Designing a minibinder for a bacterial effector binding domain

A small protein that settles on a helix and the loops beside it has to displace water from an uneven mix of oily and charged side chains. Burying the oily ones pays only if the shapes match, and burying a charge is costly unless it finds a partner. That is the problem here, on the effector binding domain of a transcription activator from Rhodobacterales bacteria.

The target sequence: MTDIPALEGSMSLPRIQHFPEQPVLVRHADLSMAEIASIDSKGSAILQDVLSYLDANGIEERGAAFFRYDVVDMDGVMSMSFGAQVAEGTLGSDDIRAEILPAGRYVTLNHHGHPDELYDVTVMLMAWAEVRGLRWDVEETPAGDRFAARLEFYHNGPEDPPEQWTSEIRIRLRD

The starting design, a 65-residue minibinder: MPRFLRGLSRKQKIKLVIKLLIFFQAEIDEIDDDDDDDDDDDDDDEALKDFDGFLEFSEKLINDP

Computed backbone of the complex, before any changes:
Amino acid sequence: MTDIPALEGSMSLPRIQHFPEQPVLVRHADLSMAEIASIDSKGSAILQDVLSYLDANGIEERGAAFFRYDVVDMDGVMSMSFGAQVAEGTLGSDDIRAEILPAGRYVTLNHHGHPDELYDVTVMLMAWAEVRGLRWDVEETPAGDRFAARLEFYHNGPEDPPEQWTSEIRIRLRD
Amino acid sequence: MPRFLRGLSRKQKIKLVIKLLIFFQAEIDEIDDDDDDDDDDDDDDEALKDFDGFLEFSEKLINDP
């Protein structure tokens, strides 16, 4: 795998991968731009609530935890989901919803380094796709851009220093 | 102009173009590193089409205020 410099860290070359459906448990939150400024702490707290639910109910994680960007409006409210991958048929609650990440083709990228770099890395991934005429599975709405699946997975351990994080971006392409 | 590109300064746009060139170099290098058979020669034509897309994208990006 070719390792390419990011800002301070490194990133893989973007590629197209096919993924099957993936059951998840998520908590949804609408975040202001002020809250997005502190997303590392805010998102971690929300994700911890999801992981505590799994632990309390004896549910085994089946992969990395993730943030999902549901509706993107850089001038307003960001609708996001925070979740864990689970086995098919796992039950949620009113506040922690059972959902399925859609199967399909995704543009993917792995990043090693501080998660503060992920915005710039995502811009690079999107430009890579634009050059190739690829089309995102996204819909323009009055609330912003609604993505079918725009995901950040965190593969690092919770105690790893941020500059050593290993993260994965997946953004679904239109069929 | 795609929405994710809005608000970039000229310096940021140039840096993005440079990164895309690095991607093309890395993609070409991966083609050369594969255990390459004659039936994979179509990959070079794909790279040339992608480079044309890059030139078009870069022109639009740099010329957009």
């Amino acid at each position: 795998m070719t390792d390419i410099p990011a800002l301070e860290g490194s990133m893989s070359l973007p590629r197209i991968q096919h993924f099957p459906e993936q059951p998840v448990l998520v908590r949804h939150a609408d975040l202001s731009m002020a809250e997005i400024a502190s997303i590392d702490s805010k998102g971690s707290a929300i994700l911890q609530d999801v992981l505590s639910y799994l632990d309390a109910n004896g549910i085994e994680e089946r992969g990395a935890a993730f943030f999902r960007y549901d509706v993107v409006d850089m001038d307003g409210v960001m609708s996001m989901s925070f979740g864990a991958q689970v086995a098919e048929g796992t039950l949620g609650s009113d506040d922690i919803r059972a959902e399925i990440l859609p199967a399909g083709r995704y543009v993917t990228l792995n990043h090693h380094g501080h998660p503060d770099e992920l915005y710039d890395v995502t811009v690079m991934l999107m430009a890579w796709a634009e050059v190739r005429g690829l089309r995102w599975d996204v819909e323009e709405t009055p609330a912003g851009d609604r993505f079918a699946a725009r995901l950040e997975f965190y593969h690092n351990g919770p105690e790893d220093p941020p500059e050593q994080w290993t993260s994965e971006i997946r953004i679904r392409l239109r069929d | 102009m795609p929405r994710f590109l809005r608000g970039l300064s000229r310096k940021q746009k140039i840096k993005l173009v440079i990164k895309l060139l690095i991607f093309f170099q890395a993609e070409i290098d991966e083609i050369d590193d594969d255990d390459d058979d004659d039936d994979d020669d179509d990959d070079d034509d794909e790279a040339l089409k992608d480079f044309d897309g890059f030139l078009e994208f870069s022109e639009k990006l740099i010329n957009d205020p």

No experiments stand behind these structures or binding outcomes; all are computed predictions. Each variant is made by a script from the baseline, meaning the best design so far. The first baseline is the starting design, which has no reliable placement on the target.

The first variant combines R3→Y, in the binder's opening loop, with G53→I, in its second helix. Neither original residue has contacts we can trust. The predicted effect on affinity is detrimental, so both mutations are dropped. The variant cannot be placed reliably either, which leaves no structural explanation.

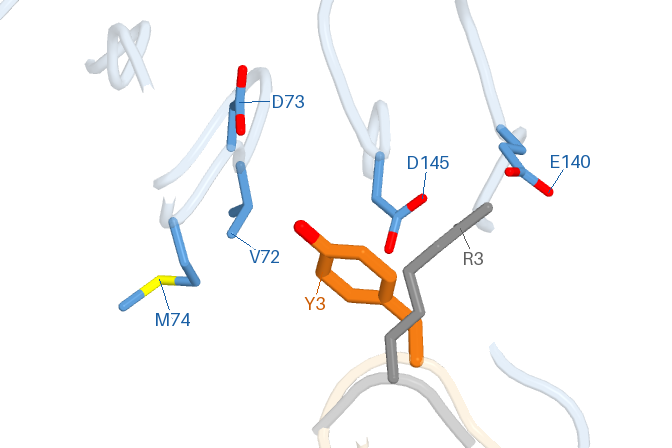
R3→Y near target M74, E140 and D145, with the old side chain in gray, the new one in orange and target residues in blue. Only one of the repeated predictions is pictured each time, with dashes for its possible hydrogen bonds; the discussion ignores those that don't recur across predictions.

Next come F23→I and D33→A, both in the first helix of the still unplaced binder. Calculations indicate that the pair strongly favors complex formation, and it becomes the baseline. The binder now has a defined position, with I23 nestled against target I4, M11 and M124, while A33 makes no lasting contact. A compact, branched side chain may suit this oily patch better than a ring, but neither mutation is tested alone, so they share the credit.

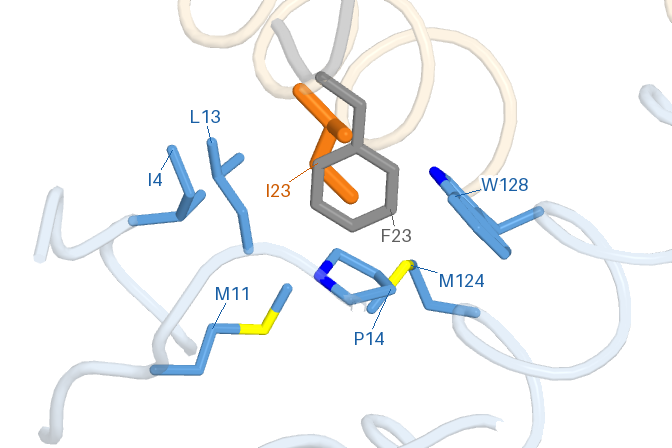
F23→I among target I4, M11, P14 and M124.

L16→I alters a first-helix leucine that rests on target M124 and A127. The computed verdict is much worse binding, and leucine stays. Isoleucine only grazes target V123, M124 and A127, and binder I23 loses its contact with M124 as binder K19 gains one. The side chains are equally large, so shape is the likely issue: isoleucine branches closer to the backbone.

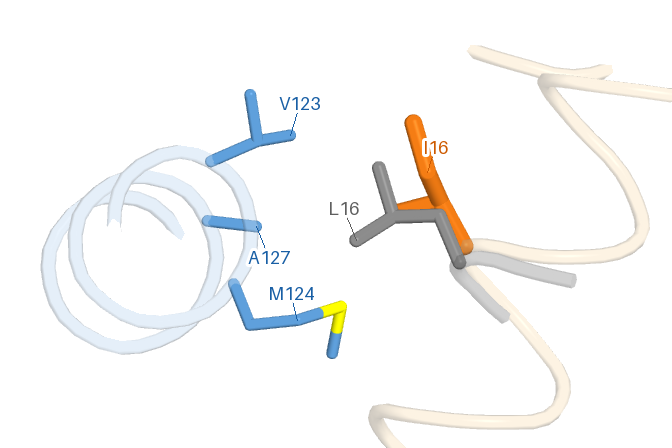
L16→I beside target V123, M124 and A127.

In the opening loop, F4→I replaces a ring that lies against target V123, M126 and A127. The prediction is that this may make the binder less potent, so it is set aside. The binder shifts, and the isoleucine meets target Y119, V123 and M126. Binder L5 reaches target M126 and binder K19 hydrogen bonds to the backbone of target P5, but binder R3 loses its salt bridge to target E140. The ring probably helps hold the loop in register.

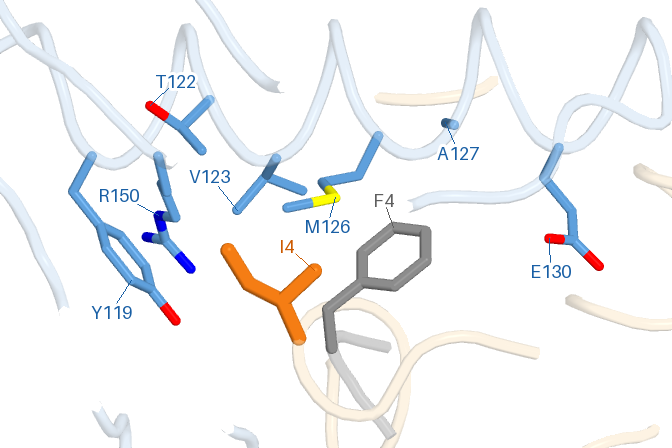
F4→I with target Y119, V123, M126 and A127.

F57→Y adds a hydroxyl to a second-helix ring that contacts target A127, E130 and V131. This variant is modelled as a far worse binder than the baseline and is discarded. It no longer docks convincingly. Perhaps the hydroxyl has no room, or gives up water without finding a hydrogen-bond partner.

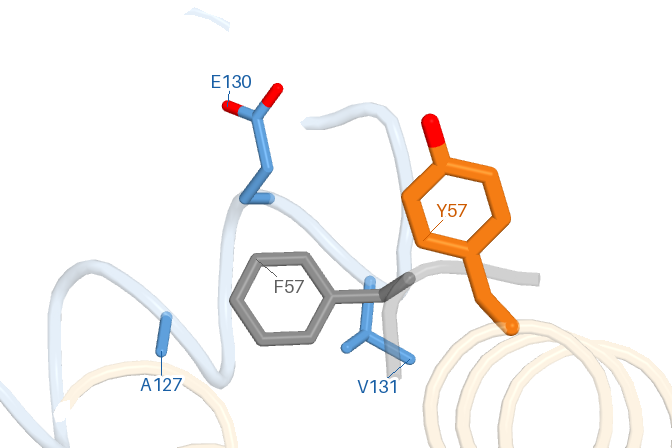
F57→Y laid onto the earlier design's pose, by target A127, E130 and V131.

E27→T shortens a first-helix glutamate that leans on target L13, hydrogen bonds to target W128 and forms a salt bridge with target R132. With this mutation, binding is expected to decrease, and glutamate is retained. Threonine just brushes L13. New packing appears elsewhere, from binder L16, I23 and F24 to target V123, P14 and W128 respectively, but it apparently cannot make up for glutamate's reach and polar contacts.

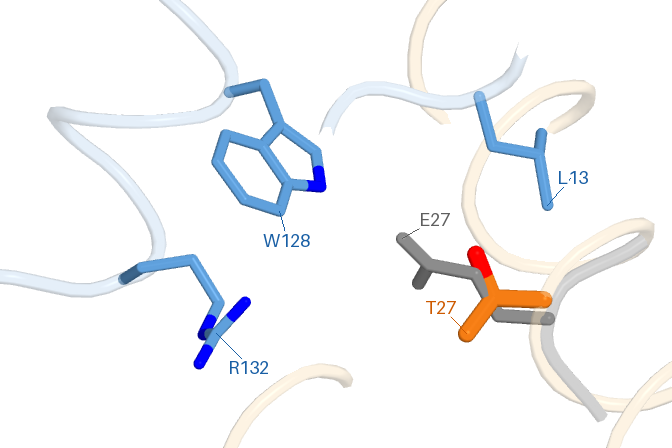
E27→T facing target L13, W128 and R132.

R3→Y now appears alone, replacing a loop arginine that forms salt bridges with target E140 and D145. Its computed effect on affinity is unfavorable, and the baseline holds. Tyrosine makes only glancing contact with target D145, F147 and R150. An uncharged ring is presumably a poor substitute for a positive charge beside these acidic residues.

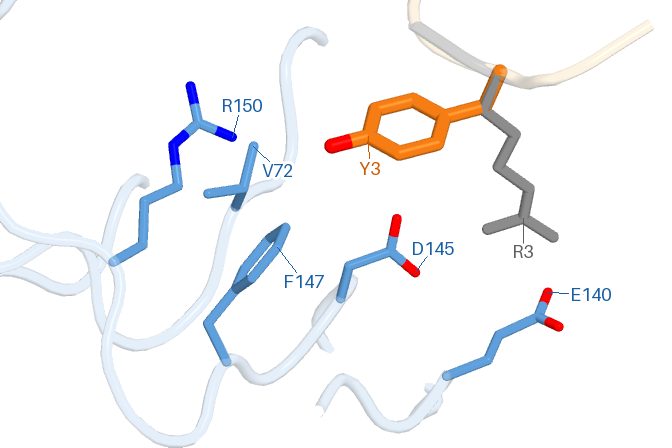
R3→Y with target E140, D145, F147 and R150.

L20→F and E30→P arrive together in the first helix. Binder L20 sits against target M124, A127 and W128, while binder E30 touches target T2 and L13, hydrogen bonds to T2 and pairs with the charge of target R15. Calculations indicate that the combination heavily disfavors complex formation, and it is rejected. No dependable binding position remains. The ring could crowd the interface, and proline, which lacks a backbone amide hydrogen, could disrupt the helix, but their effects cannot be separated.

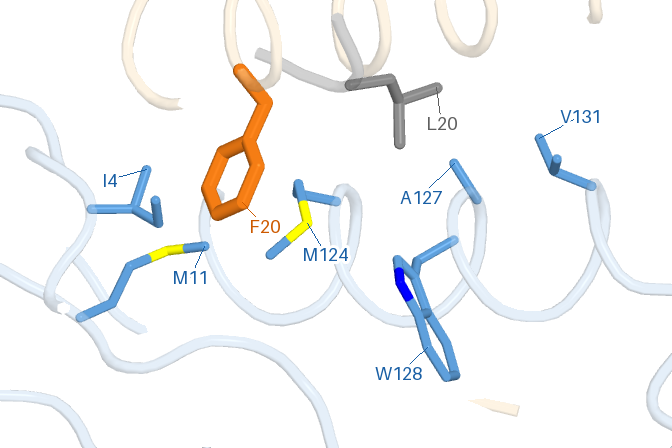
L20→F laid onto the earlier design's pose, near target M124, A127 and W128.

Another variant pairs R3→Y with K19→W. The arginine bridges to target E140 and D145, and the first-helix lysine skims target L7, D120 and M124. The predicted verdict is worsened binding, so neither is kept. Y3 rests on target D145, while W19 spreads across target I4, L7, D120 and M124 and hydrogen bonds to the backbone of target P5. Since R3→Y is unfavorable alone, the lost salt bridges may explain the result; tryptophan's added contacts do not rescue it.

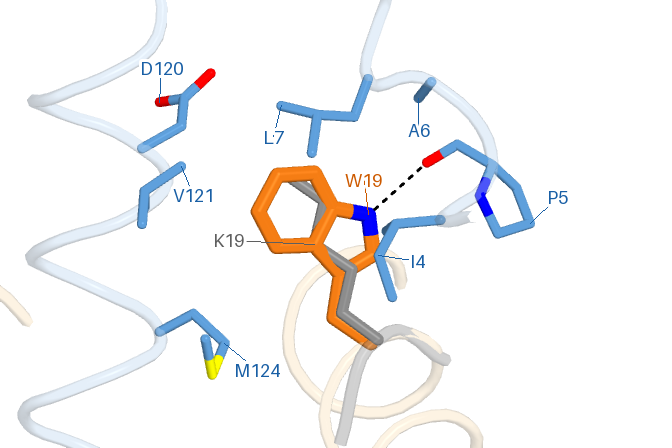
K19→W among target I4, P5, L7, D120 and M124.

F54→R puts a charge in place of a second-helix ring that only lightly touches target V131. The variant is predicted to be a much poorer binder than the baseline, and phenylalanine stays. The binder's placement becomes uncertain, which so faint a contact hardly explains. One possibility is that F54 supports the binder's own fold.

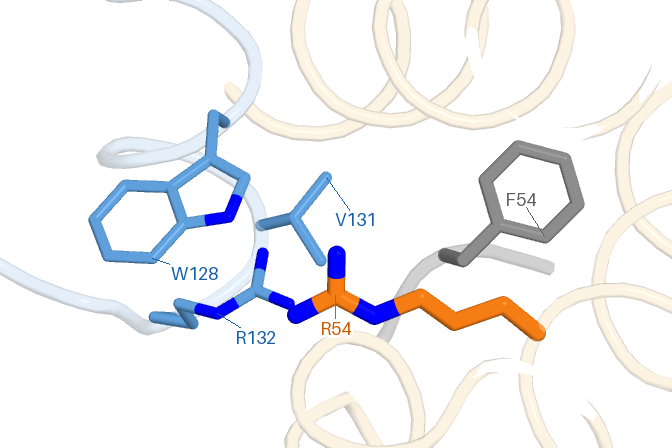
F54→R laid onto the earlier design's pose, next to target W128, V131 and R132.

One position earlier, G53→R replaces a glycine that also just grazes target V131. Here binding is expected to increase, and the mutation joins the baseline. Arginine itself still only grazes V131. Elsewhere, binder F24 gains packing against target W128, and binder E27 loses its salt bridge to target R132. The benefit may be indirect, since arginine favors a helix more than flexible glycine does.

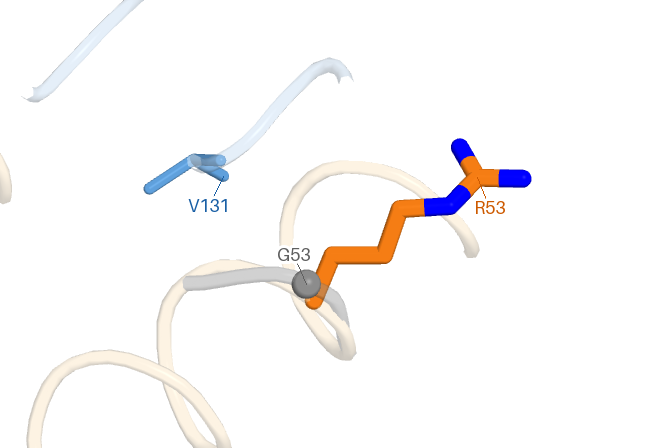
G53→R beside target V131.

K19→G removes a first-helix side chain that, in this baseline, lies against target I4. The predicted effect on affinity is beneficial, so glycine is carried forward. G19 scarcely reaches target I4 and M124, and binder R3 loses some packing against target E140 while keeping the salt bridge. The contacts do not explain the gain, though removing a charge from beside an oily patch could help.

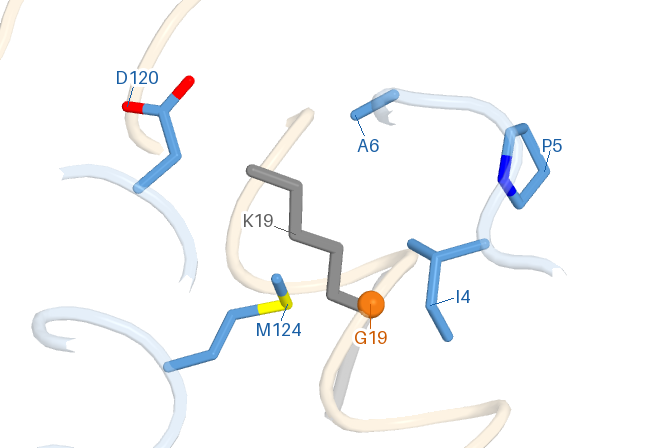
K19→G near target I4, P5, D120 and M124.

K15→M swaps a first-helix lysine resting on target A6 for an uncharged chain of similar length. Calculations indicate that this disfavors complex formation, and lysine remains. Methionine contacts target P5 as well as A6, and binder E27 regains its bridge to target R132. However, binder I23 comes away from target P14 and M124, and binder F24 from target W128. A gain at the edge seems to cost more valuable packing in the middle.

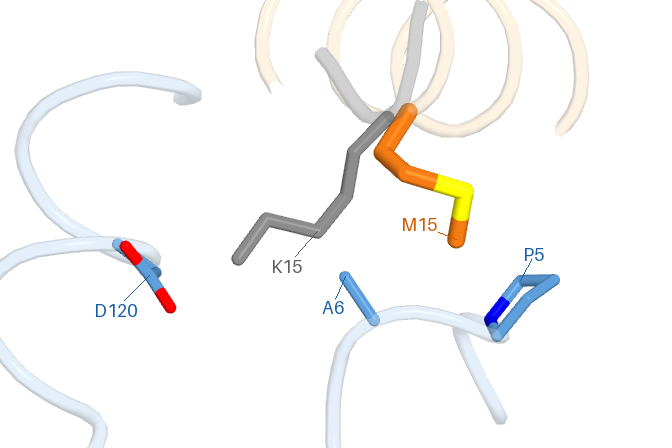
K15→M with target P5, A6 and D120.

D64→S changes a residue in the binder's tail that has no persistent contact with the target. The computed verdict is steady binding, and the baseline is unchanged. Serine also stays clear of the target, which is probably why removing the charge matters little.

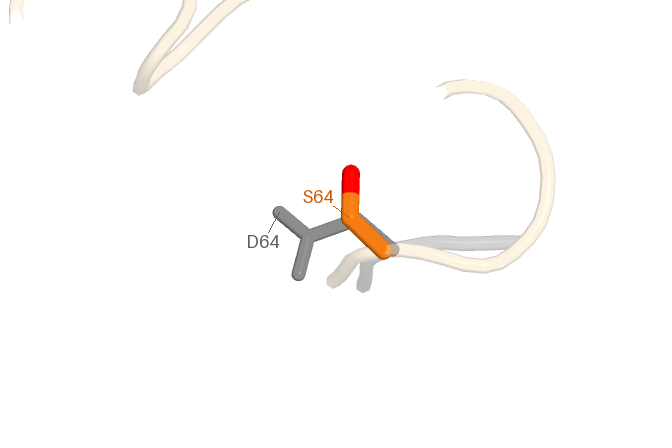
D64→S, with no target residue close enough to be drawn.

I18→Q and L48→R make a position in each helix polar. Binder I18 brushes target P5, and binder L48 has no regular partner on the target. This variant is modelled as about as good a binder as the baseline and is not adopted. Neither new side chain keeps a target contact, suggesting that both lie outside the working interface.

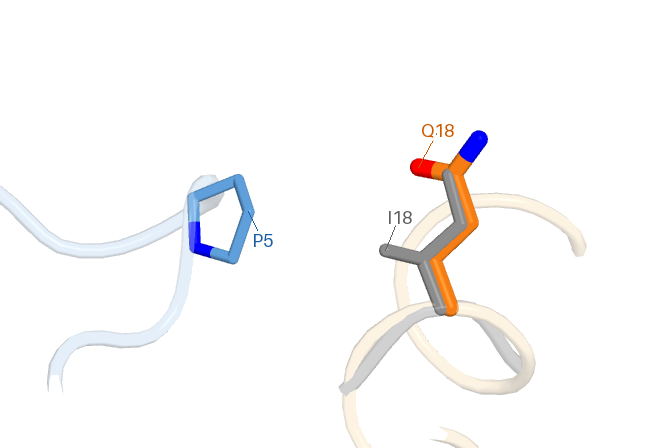
I18→Q near target P5.

R3→K keeps the positive charge on the loop residue that bridges to target E140 and D145. By prediction, it may leave the binder about equally potent, so arginine stays. Lysine forms a salt bridge with D145 alone. Set beside the tyrosine variants, this suggests that the charge matters more than which side chain delivers it.

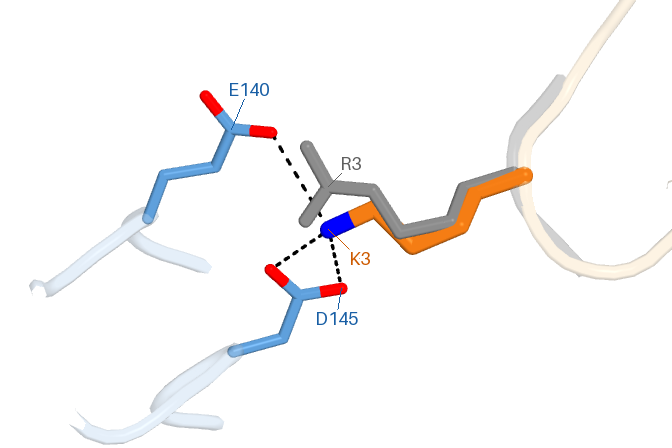
R3→K facing target E140 and D145.

R6→H changes another arginine in the same loop, one with no stable target contact. Binding is expected to stay roughly level, and the baseline stands. Histidine finds no target partner either. Positive charge in this loop seems useful specifically where it meets an acidic residue.

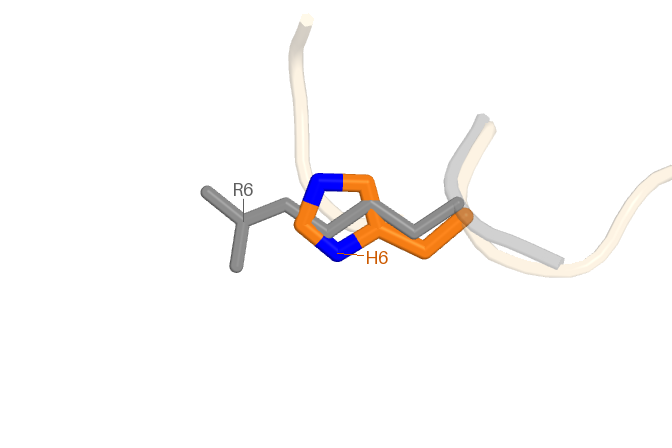
R6→H, with no target residue within drawing distance.

A26→L enlarges a first-helix alanine that sits against target L13. The predicted effect on affinity is severely detrimental, and alanine is kept. Leucine reaches target T2 as well as L13, and binder E27 recovers its bridge to target R132, but binder F24 loses its hold on target W128, V131 and R132. The larger side chain likely acts as a wedge between the surfaces.

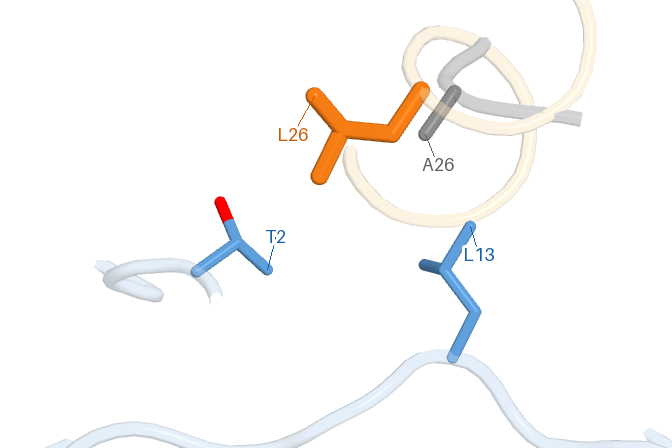
A26→L beside target T2 and L13.

K15→M returns in company with D45→A. The lysine rests on target A6, and the second-helix aspartate has no consistent target contact. Calculations indicate that the pair disfavors complex formation, so both are dropped. M15 touches target P5 and A6, and A45 stays out of contact. As with K15→M alone, binder E27 regains its salt bridge while binder I23 and F24 lose packing, which points to methionine as the likely cause.

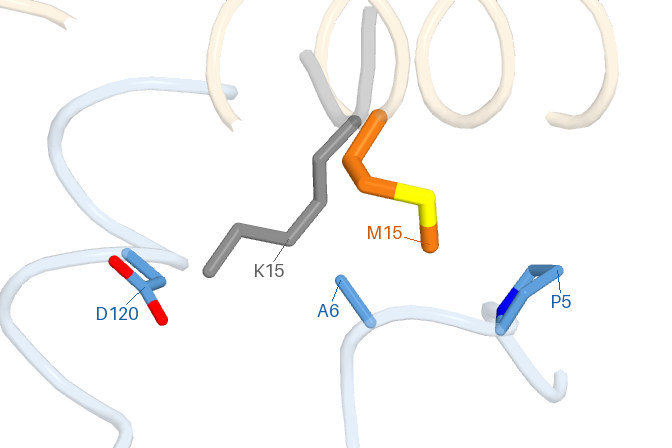
K15→M near target P5, A6 and D120.

The best design overall carries K19→G, F23→I, D33→A and G53→R. It is predicted to bind far better than the start, with a confidently modelled interface.

Its sequence: MPRFLRGLSRKQKIKLVIGLLIIFQAEIDEIDADDDDDDDDDDDDEALKDFDRFLEFSEKLINDP

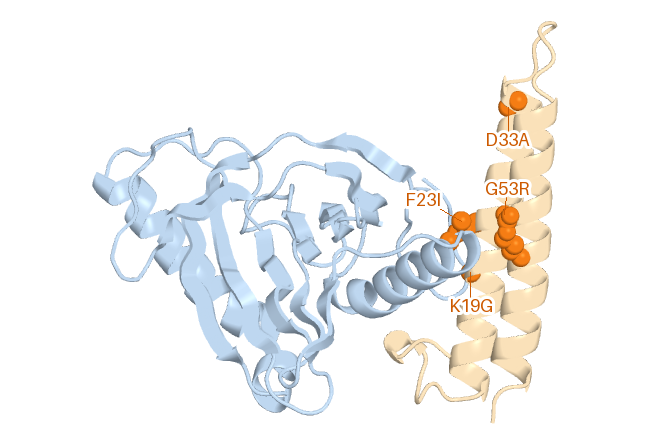
The whole final complex, with the target in pale blue, the binder in pale orange and the side chains that differ from the start as orange spheres.

Above all, the predictions favor a closely fitted oily face against the target helix running from V123 to R132. Binder F4, L16, L20, F24 and F57 supply it, with R53 resting on target V131 in the final model. Shape counts: leucine is preferred over isoleucine at 16, and phenylalanine over isoleucine at 4 and over tyrosine at 57. Binder I22, I23 and A26 cover the target's N-terminal loop, where position 26 appears to need a small side chain.

Around this core, the predictions favor well-placed polar groups. These are arginine or lysine at binder position 3 for the acidic patch at target E140 and D145, and glutamate at 27 to hydrogen bond with target W128. Binder E30 and D50 pair with target R15 and R132 respectively, though neither is tested alone. Lysine is preferred to methionine at binder position 15, and glycine to lysine at 19, while positions 6, 18, 48 and 64 tolerate the changes tried.

The predictions argue against removing the charge at binder position 3, adding bulk at 26, putting arginine at 54, or combining a ring at 20 with proline at 30. They also caution against chasing extra contacts at the rim when those loosen the packing of binder I23 and F24 at the center.